Nanobody design against a YbaY family lipoprotein

The target is a YbaY family lipoprotein from Gammaproteobacteria: MTDTTQIALNIVYSIGQAEQPAGMTVTLTDITHADKAKTVFATGANSAPSSPCAYTFNIDKSTIVFGNQYQVTVNVKTDAGTQYQDTRTFSLVADNDAHVFGLKLSRQ

The starting nanobody, numbered sequentially rather than by an antibody scheme: EVKLVESGGGLVQPGGSLRLSCAASGSNFIFHYMGWYRQTPGKQRDLVADISSGGSTDYGDSVKGRFTISRDNTKNTVYLQMNSLKPEDTAVYYCYGFSEFSPIYWGQGTQVTVSS

Structure prediction before any mutation:
């Protein structure tokens, strides 16, 4: 019995010609209560896939309150130190097995 | 069921212009972003330009000032006006689109060749 839900991110970013992607972070945070934000997923890597890419992860449904407000953030850092980021706020729907989001990262 | 169909590619001399179009069909939603990537043989795809449903644009560094992206949301169609074309613009140009809640959809690609 699988008790997870899937988040699938479709990620688009454009890096300057002299730069290479060097790291990527993905976080999912329950932000329903601003003073008690709770990270439910986080990853960091010293590499990033080339744009465009898909990034998929699963979260334990026991860490999720359906109807709460969540924020997903993707950040890509380049070898020149430039950062590209997008953030999406949403509620998770209980009767979906997967949630798909398109993110266009903007230079910070 | 969703299809993206590019048109407008071809052979053009340096300094010339082309206008690419990409029409989406089979979708009952408006794409949040539509745009173009291009690929030369042996290279990764590069973003050429894209445009949000609200009109925000992004351009690759090598095309800024020469290319203009626009869209018609009522026709779910994106256009790329390419001016002052250079041999290094030679590539297969792929239309793409995605919404807040969809995968990325790709067209089949259209060849643009800039050569004397």
């Amino acid at each position: 019995m699988t008790d997870t839900t899937q988040i699938a991110l479709n990620i688009v970013y454009s890096i300057g010609q002299a730069e290479q992607p060097a790291g990527m972070t993905v976080t999912l945070t329950d932000i329903t209560h601003a003073d008690k934000a709770k990270t439910v997923f986080a990853t960091g890597a010293n590499s990033a896939p080339s744009s465009p890419c898909a990034y998929t992860f699963n979260i334990d449904k026991s860490t999720i309150v359906f109807g709460n407000q969540y924020q997903v953030t993707v950040n890509v850092k380049t070898d020149a130190g430039t950062q590209y980021q997008d953030t999406r706020t949403f509620s998770l729907v209980a009767d979906n097995d997967a949630h798909v989001f398109g993110l266009k990262l903007s230079r910070q | 069921e969703v299809k993206l169909v590019e048109s407008g590619g071809g052979l053009v001399q340096p300094g010339g212009s082309l206008r690419l179009s990409c029409a989406a069909s089979g979708s009952n939603f408006i794409f949040h972003y539509m745009g173009w990537y291009r690929q030369t043989p042996g290279k990764q795809r590069d973003l050429v330009a894209d445009i949000s449903s609200g009109g925000s644009t992004d351009y690759g560094d090598s095309v800024k000032g020469r290319f203009t992206i626009s869209r018609d949301n009522t026709k779910n169609t994106v256009y790329l006006q390419m001016n002052s074309l250079k041999p290094e613009d030679t590539a297969v140009y792929y239309c793409y689109g995605f919404s807040e809640f969809s995968p990325i959809y790709w067209g089949q690609g259209t060849q643009v060749t800039v050569s004397s």

All structures and binding effects described here come from computation, and none has been measured in a laboratory.

Model output for Glu100Met + Ser102Ile: impaired binding relative to the starting design, which stays as the baseline. In CDR3, Glu100 lies against target Arg88 and shares a backbone hydrogen bond with target Gly102, while Ser102 only grazes the target. The mutant has no reliable pose. Removing a negative charge beside an arginine is a plausible cause, though the bulkier Ile102 may contribute.

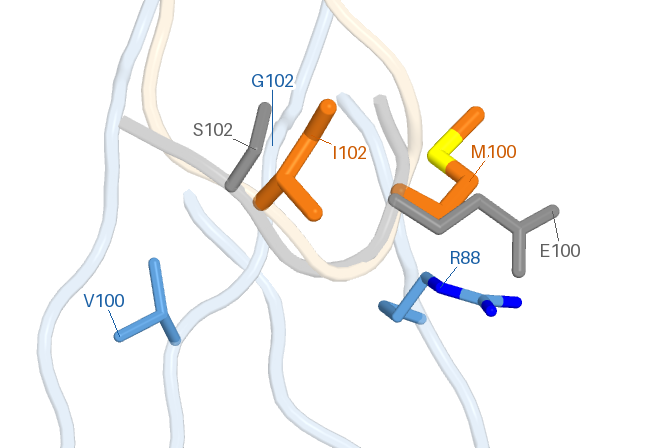
Glu100Met + Ser102Ile near target Arg88, Val100 and Gly102, with old side chains gray, new ones orange and target residues blue. The close-ups each come from a single predicted structure, whose polar contacts are dashed; the text follows the consensus of the predictions, so the two can differ.

Consider Tyr96Asp + Phe101Met, which is predicted to worsen binding greatly. In the baseline CDR3, Tyr96 rests on target Val12 and the binder's Phe101 on the target's own Phe101. The model cannot place the mutant with confidence. Both aromatic rings are gone, and a charged aspartate is probably a poor neighbor for valine.

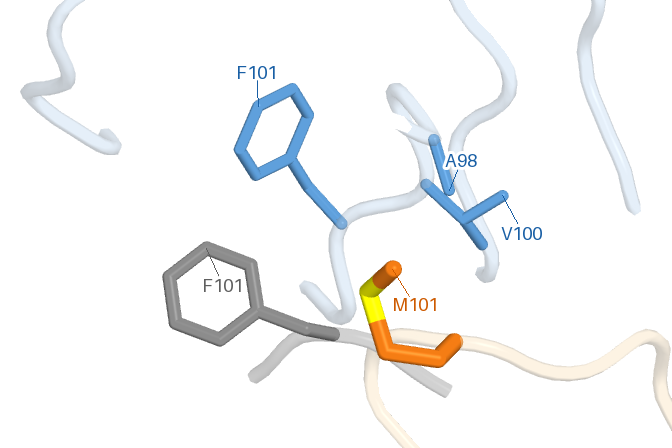
Phe101Met with target Ala98, Val100 and Phe101.

If Tyr33Phe + Asp58His is introduced, the predicted verdict for binding is severe impairment. Both baseline residues engage target Lys104, Tyr33 in CDR1 by packing and Asp58 in CDR2 through a salt bridge. No dependable pose emerges. Phenylalanine keeps the ring but histidine gives up the negative charge, making the salt bridge the likelier loss.

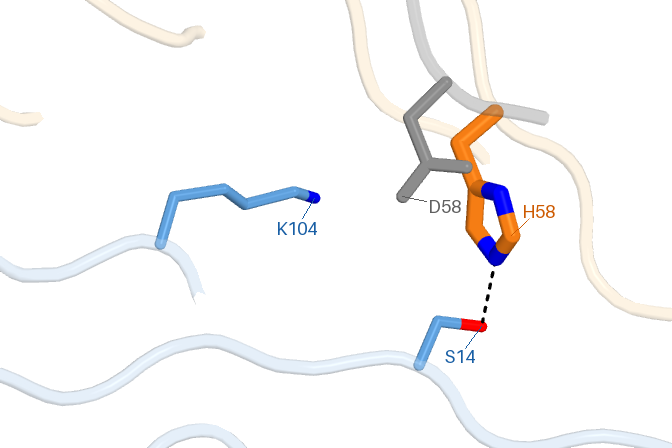
Asp58His with target Ser14 and Lys104.

Given Phe98Leu + Glu100Asp, the model expects binding that is greatly improved. Phe98 in CDR3 covers target Val12, Gly102 and Leu103, whereas Leu98 sits on Asn10, Val12 and Gly102. Asp100 forms a salt bridge with target Arg88, where glutamate only packed, and also leans on target Phe101 and hydrogen bonds to the backbone of target Gly102.

The neighboring residues adjust too. Binder Ser99 and Phe101 pair through their backbones with target Gly102 and Val100, respectively. The binder's Phe101 ring moves from target Phe101 to Ala98, and framework Tyr37 loses touch with target Val12. The smaller side chains may together let CDR3 settle along the target's strand. This mutant becomes the baseline.

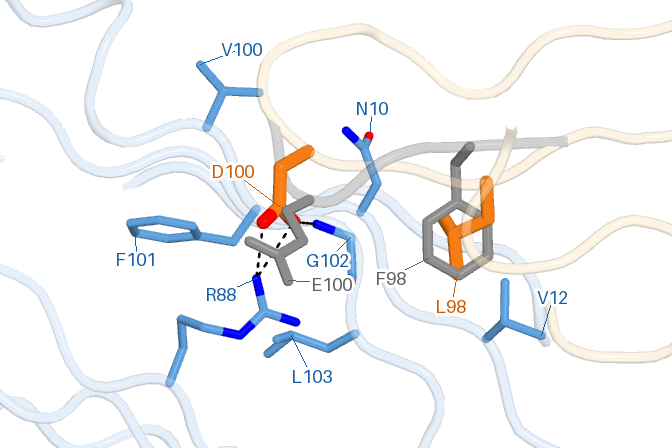
Phe98Leu + Glu100Asp with target Asn10, Val12, Arg88 and Val100 through Leu103.

Model output for Tyr96Val + Ser102Met: strongly impaired binding. Val96 makes no lasting contact where tyrosine reached target Val12, while Met102 keeps serine's backbone hydrogen bond to target Asn10. Binder Tyr37 also comes off target Pro52, and a few gains elsewhere, including a salt bridge from binder Asp61 to target Arg107, do not compensate. Valine is probably too short for position 96.

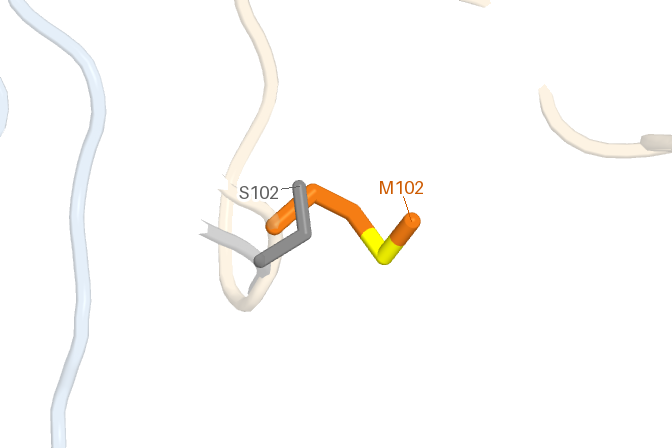
Ser102Met, with no target residue near enough to draw.

Consider Ser99Arg + Phe101Gly, which is predicted to improve binding. Arg99 only brushes target Gly102, giving up serine's backbone hydrogen bond. Gly101 loses the ring's contact with target Ala98 but keeps the backbone bond to target Val100, and Asp50 in CDR2 gains packing against target Lys104. The contacts do not clearly explain the improvement, although glycine may let the loop bend with less strain. Both changes enter the baseline.

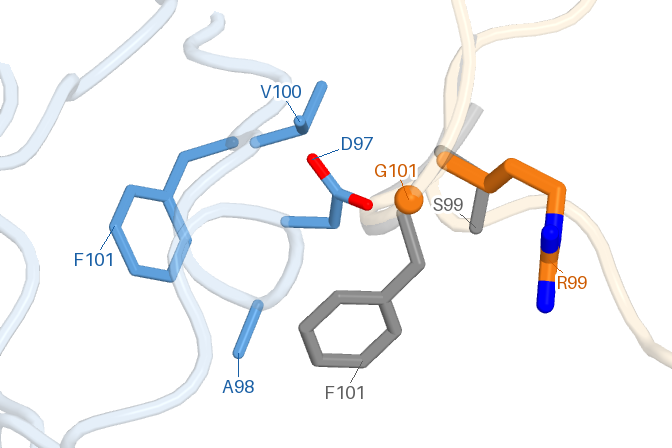
Ser99Arg + Phe101Gly with target Asp97, Ala98, Val100 and Phe101.

If Tyr33Val + Asp100Asn is introduced, the computed verdict for binding is impairment. Val33 scarcely reaches target Lys104, on which tyrosine lay. Asn100 retains aspartate's contacts with target Phe101 and Gly102 but, being neutral, loses the salt bridge to Arg88. Binder His32 picks up a hydrogen bond to the backbone of target Gly102, which apparently cannot offset weaker contacts at two positively charged sites.

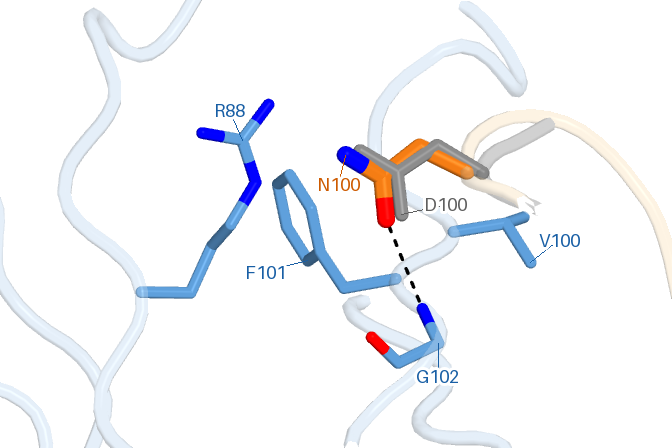
Asp100Asn with target Arg88, Val100, Phe101 and Gly102.

Given His32Trp + Ser102Met, the model expects binding that is diminished. His32 in CDR1 lightly touches target Arg88 and Gly102, and the larger tryptophan only skims Arg88. Met102 again preserves the backbone bond to target Asn10. The extra bulk adds no packing, and binder Asp50 no longer packs on target Lys104, but these small differences leave the cause uncertain.

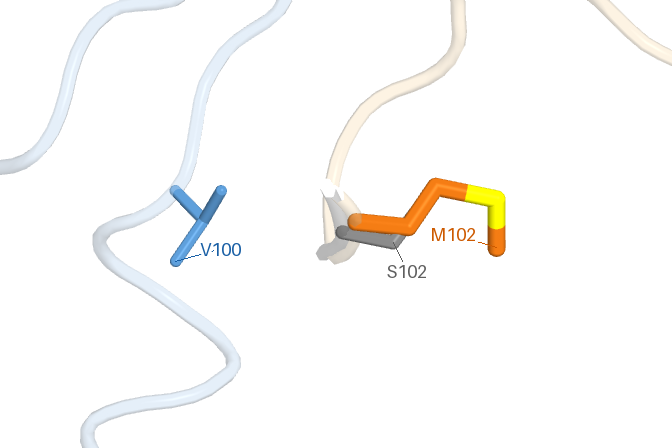
Ser102Met beside target Val100.

Model output for His32Glu + Asp100Tyr: greatly impaired binding. Glu32 has no stable contact, even though histidine was within reach of target Arg88. Tyr100 lies against Arg88 but forfeits aspartate's salt bridge, its packing on target Phe101 and its hydrogen bond to target Gly102. Binder Ile104 also leaves target Pro52. An acid at position 32 seems to be no substitute for the one at position 100.

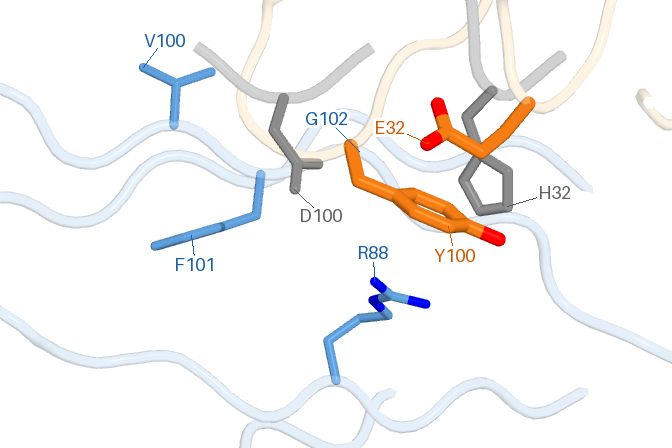
His32Glu + Asp100Tyr with target Arg88, Val100, Phe101 and Gly102.

Consider Gly101Val + Ser102Ile, which is predicted to worsen binding sharply. The baseline residues hydrogen bond through their backbones to target Val100 and Asn10, respectively, and the mutant cannot be positioned reliably. Valine and isoleucine both branch close to the backbone, which may prevent the loop from taking the shape those bonds require.

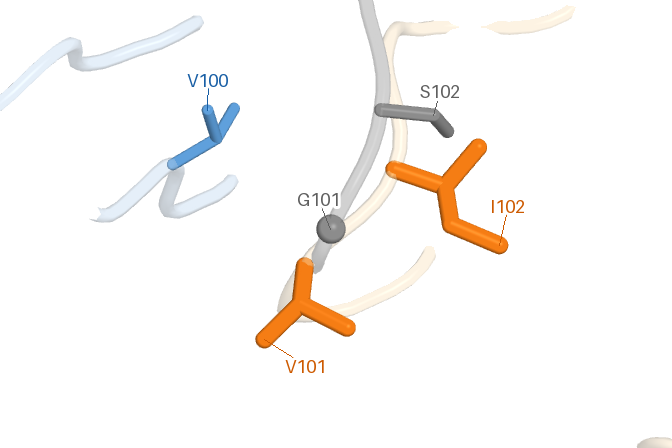
Gly101Val + Ser102Ile beside target Val100.

If His32Pro + Ile104Val is introduced, the predicted verdict for binding is improvement. Pro32 loses histidine's faint contacts with target Arg88 and Gly102. In CDR3, Val104 only grazes target Asn10 and Pro52, where isoleucine packed, and framework Gln44 loses its hydrogen bond to target Ser50. These losses do not account for the gain; proline may steady CDR1, but that is conjecture. The baseline takes on both changes.

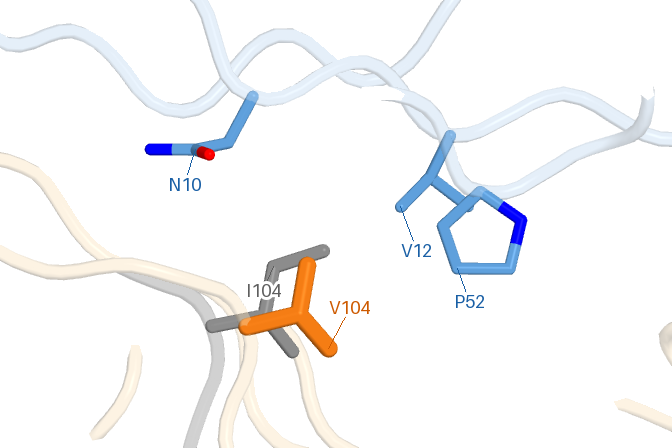
Ile104Val with target Asn10, Val12 and Pro52.

Given Asp50Ser + Val104Gly, the model expects binding that is much diminished. Asp50 both packs against target Lys104 and forms a salt bridge with it, while binder Val104 makes only light contacts. The mutant's pose is unreliable. Serine cannot supply the charge, and another glycine may leave CDR3 too flexible.

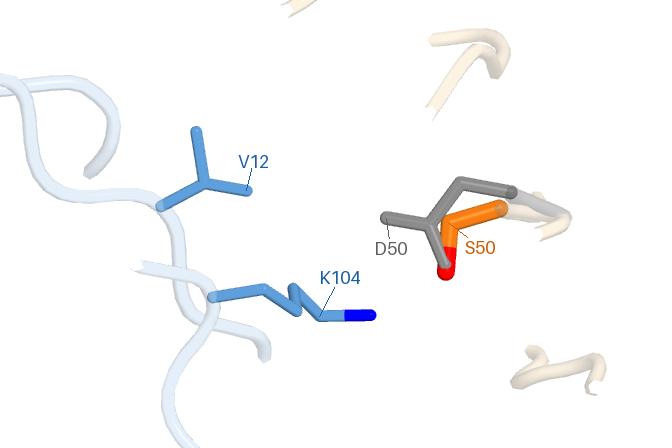
Asp50Ser laid onto the baseline pose, with target Val12 and Lys104.

Model output for Tyr33Leu + Leu98Phe: severely impaired binding. In the baseline, Leu98 nestles among target Asn10, Val12, Gly102, Leu103 and Lys104, and Tyr33 flanks that same lysine. No trustworthy pose is found. Phenylalanine is accommodated in the starting design but may crowd the rearranged loop, and the loss of the Tyr33 ring could matter as much.

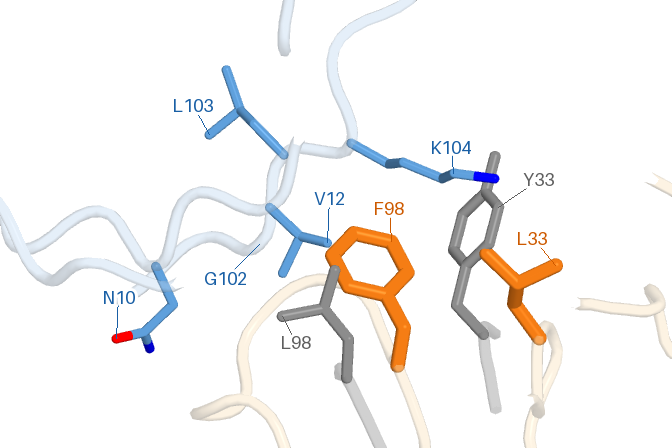
Tyr33Leu + Leu98Phe with target Asn10, Val12, Gly102, Leu103 and Lys104.

Consider Tyr96Asp + Arg99Tyr, which is expected to worsen binding greatly. Tyr96 covers target Val12, whereas Arg99 hardly meets target Gly102, and the mutant again lacks a dependable pose. Asp96 has now fared badly with two different partner changes, which suggests that it is the main problem.

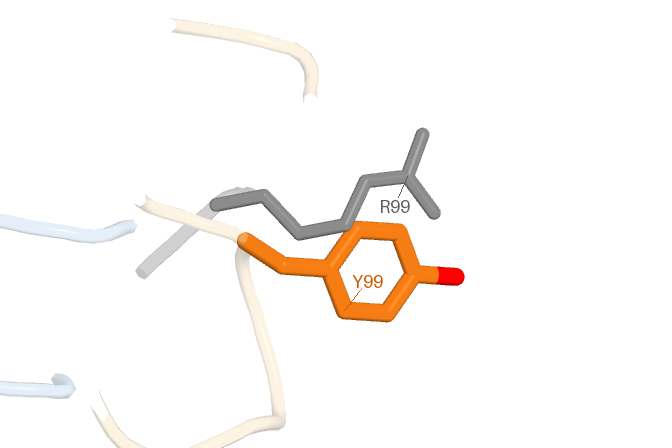
Arg99Tyr, with no target residue within drawing range.

If Tyr33Ser + Gly101Leu is introduced, the modelled verdict for binding is severe impairment. The baseline has Tyr33 on target Lys104 and the Gly101 backbone bonded to target Val100; the mutant's placement is uncertain. Serine is probably too small to cover the lysine. Leucine may hinder the loop, although earlier baselines make the same backbone bond with phenylalanine there or tolerate its bulk.

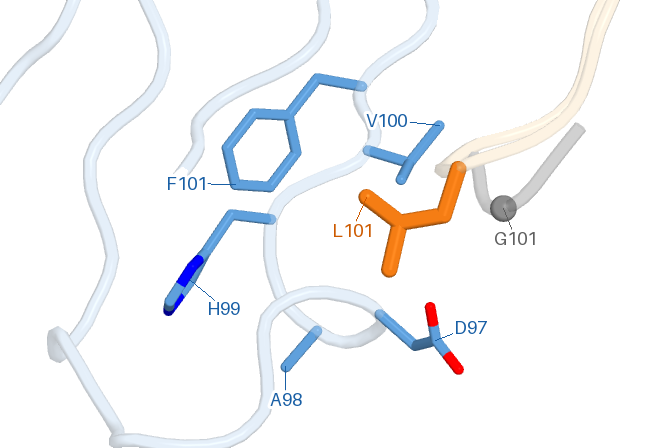
Gly101Leu laid onto the baseline pose, with target Asp97 through Phe101.

Given Tyr96Arg + Leu98Met, the model expects binding that is greatly diminished. Tyr96 and Leu98 share target Val12, and replacing both leaves no credible pose. Arginine brings a charge to this nonpolar contact, and flexible methionine may fill the site less snugly than branched leucine.

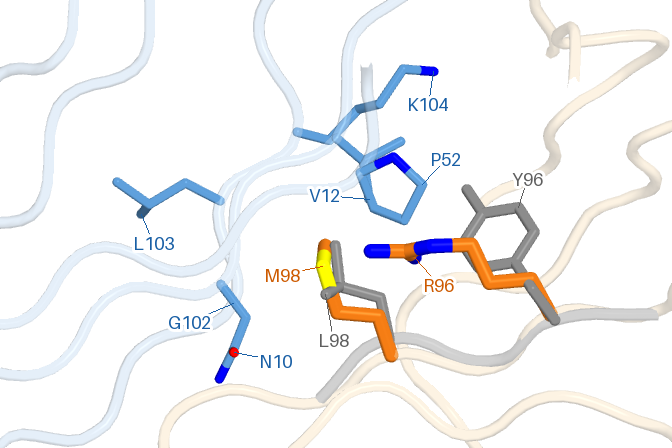
Tyr96Arg + Leu98Met laid onto the baseline pose, with target Asn10, Val12, Pro52, Gly102, Leu103 and Lys104.

The best design carries His32Pro + Phe98Leu + Ser99Arg + Glu100Asp + Phe101Gly + Ile104Val. It has a confidently modelled interface and is predicted to bind far better than the start.

Its sequence is: EVKLVESGGGLVQPGGSLRLSCAASGSNFIFPYMGWYRQTPGKQRDLVADISSGGSTDYGDSVKGRFTISRDNTKNTVYLQMNSLKPEDTAVYYCYGLRDGSPVYWGQGTQVTVSS

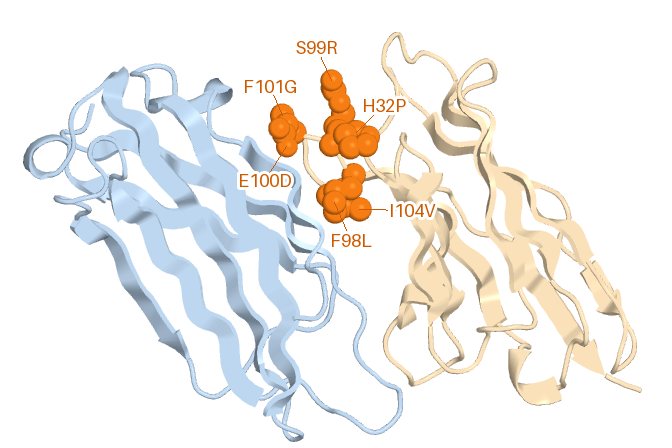
The final complex, with the target pale blue, the binder pale orange and side chains that differ from the start as orange spheres.

The predictions favor a binder that meets the target's positive charges with acids and covers Val12 with nonpolar surface. That means Asp100 facing target Arg88, and Asp50 and Asp58 facing target Lys104, with the Tyr33 ring alongside. Over target Val12, they favor a large aromatic residue at position 96 and a compact leucine at 98. Small residues at binder positions 101 and 102 suit the backbone bonds to target Val100 and Asn10. The framework completes the interface, with Tyr37 and Trp106 on target Pro52, Leu47 on target Ser14 and Asp61 bonded to target Gln17, though none of these is varied.

The predictions argue against neutralizing the three aspartates at 50, 58 and 100, shrinking Tyr33, placing a short or charged side chain at 96, or adding bulk at 101 and 102. Every mutant carries two changes, so each preference for a single position remains an inference.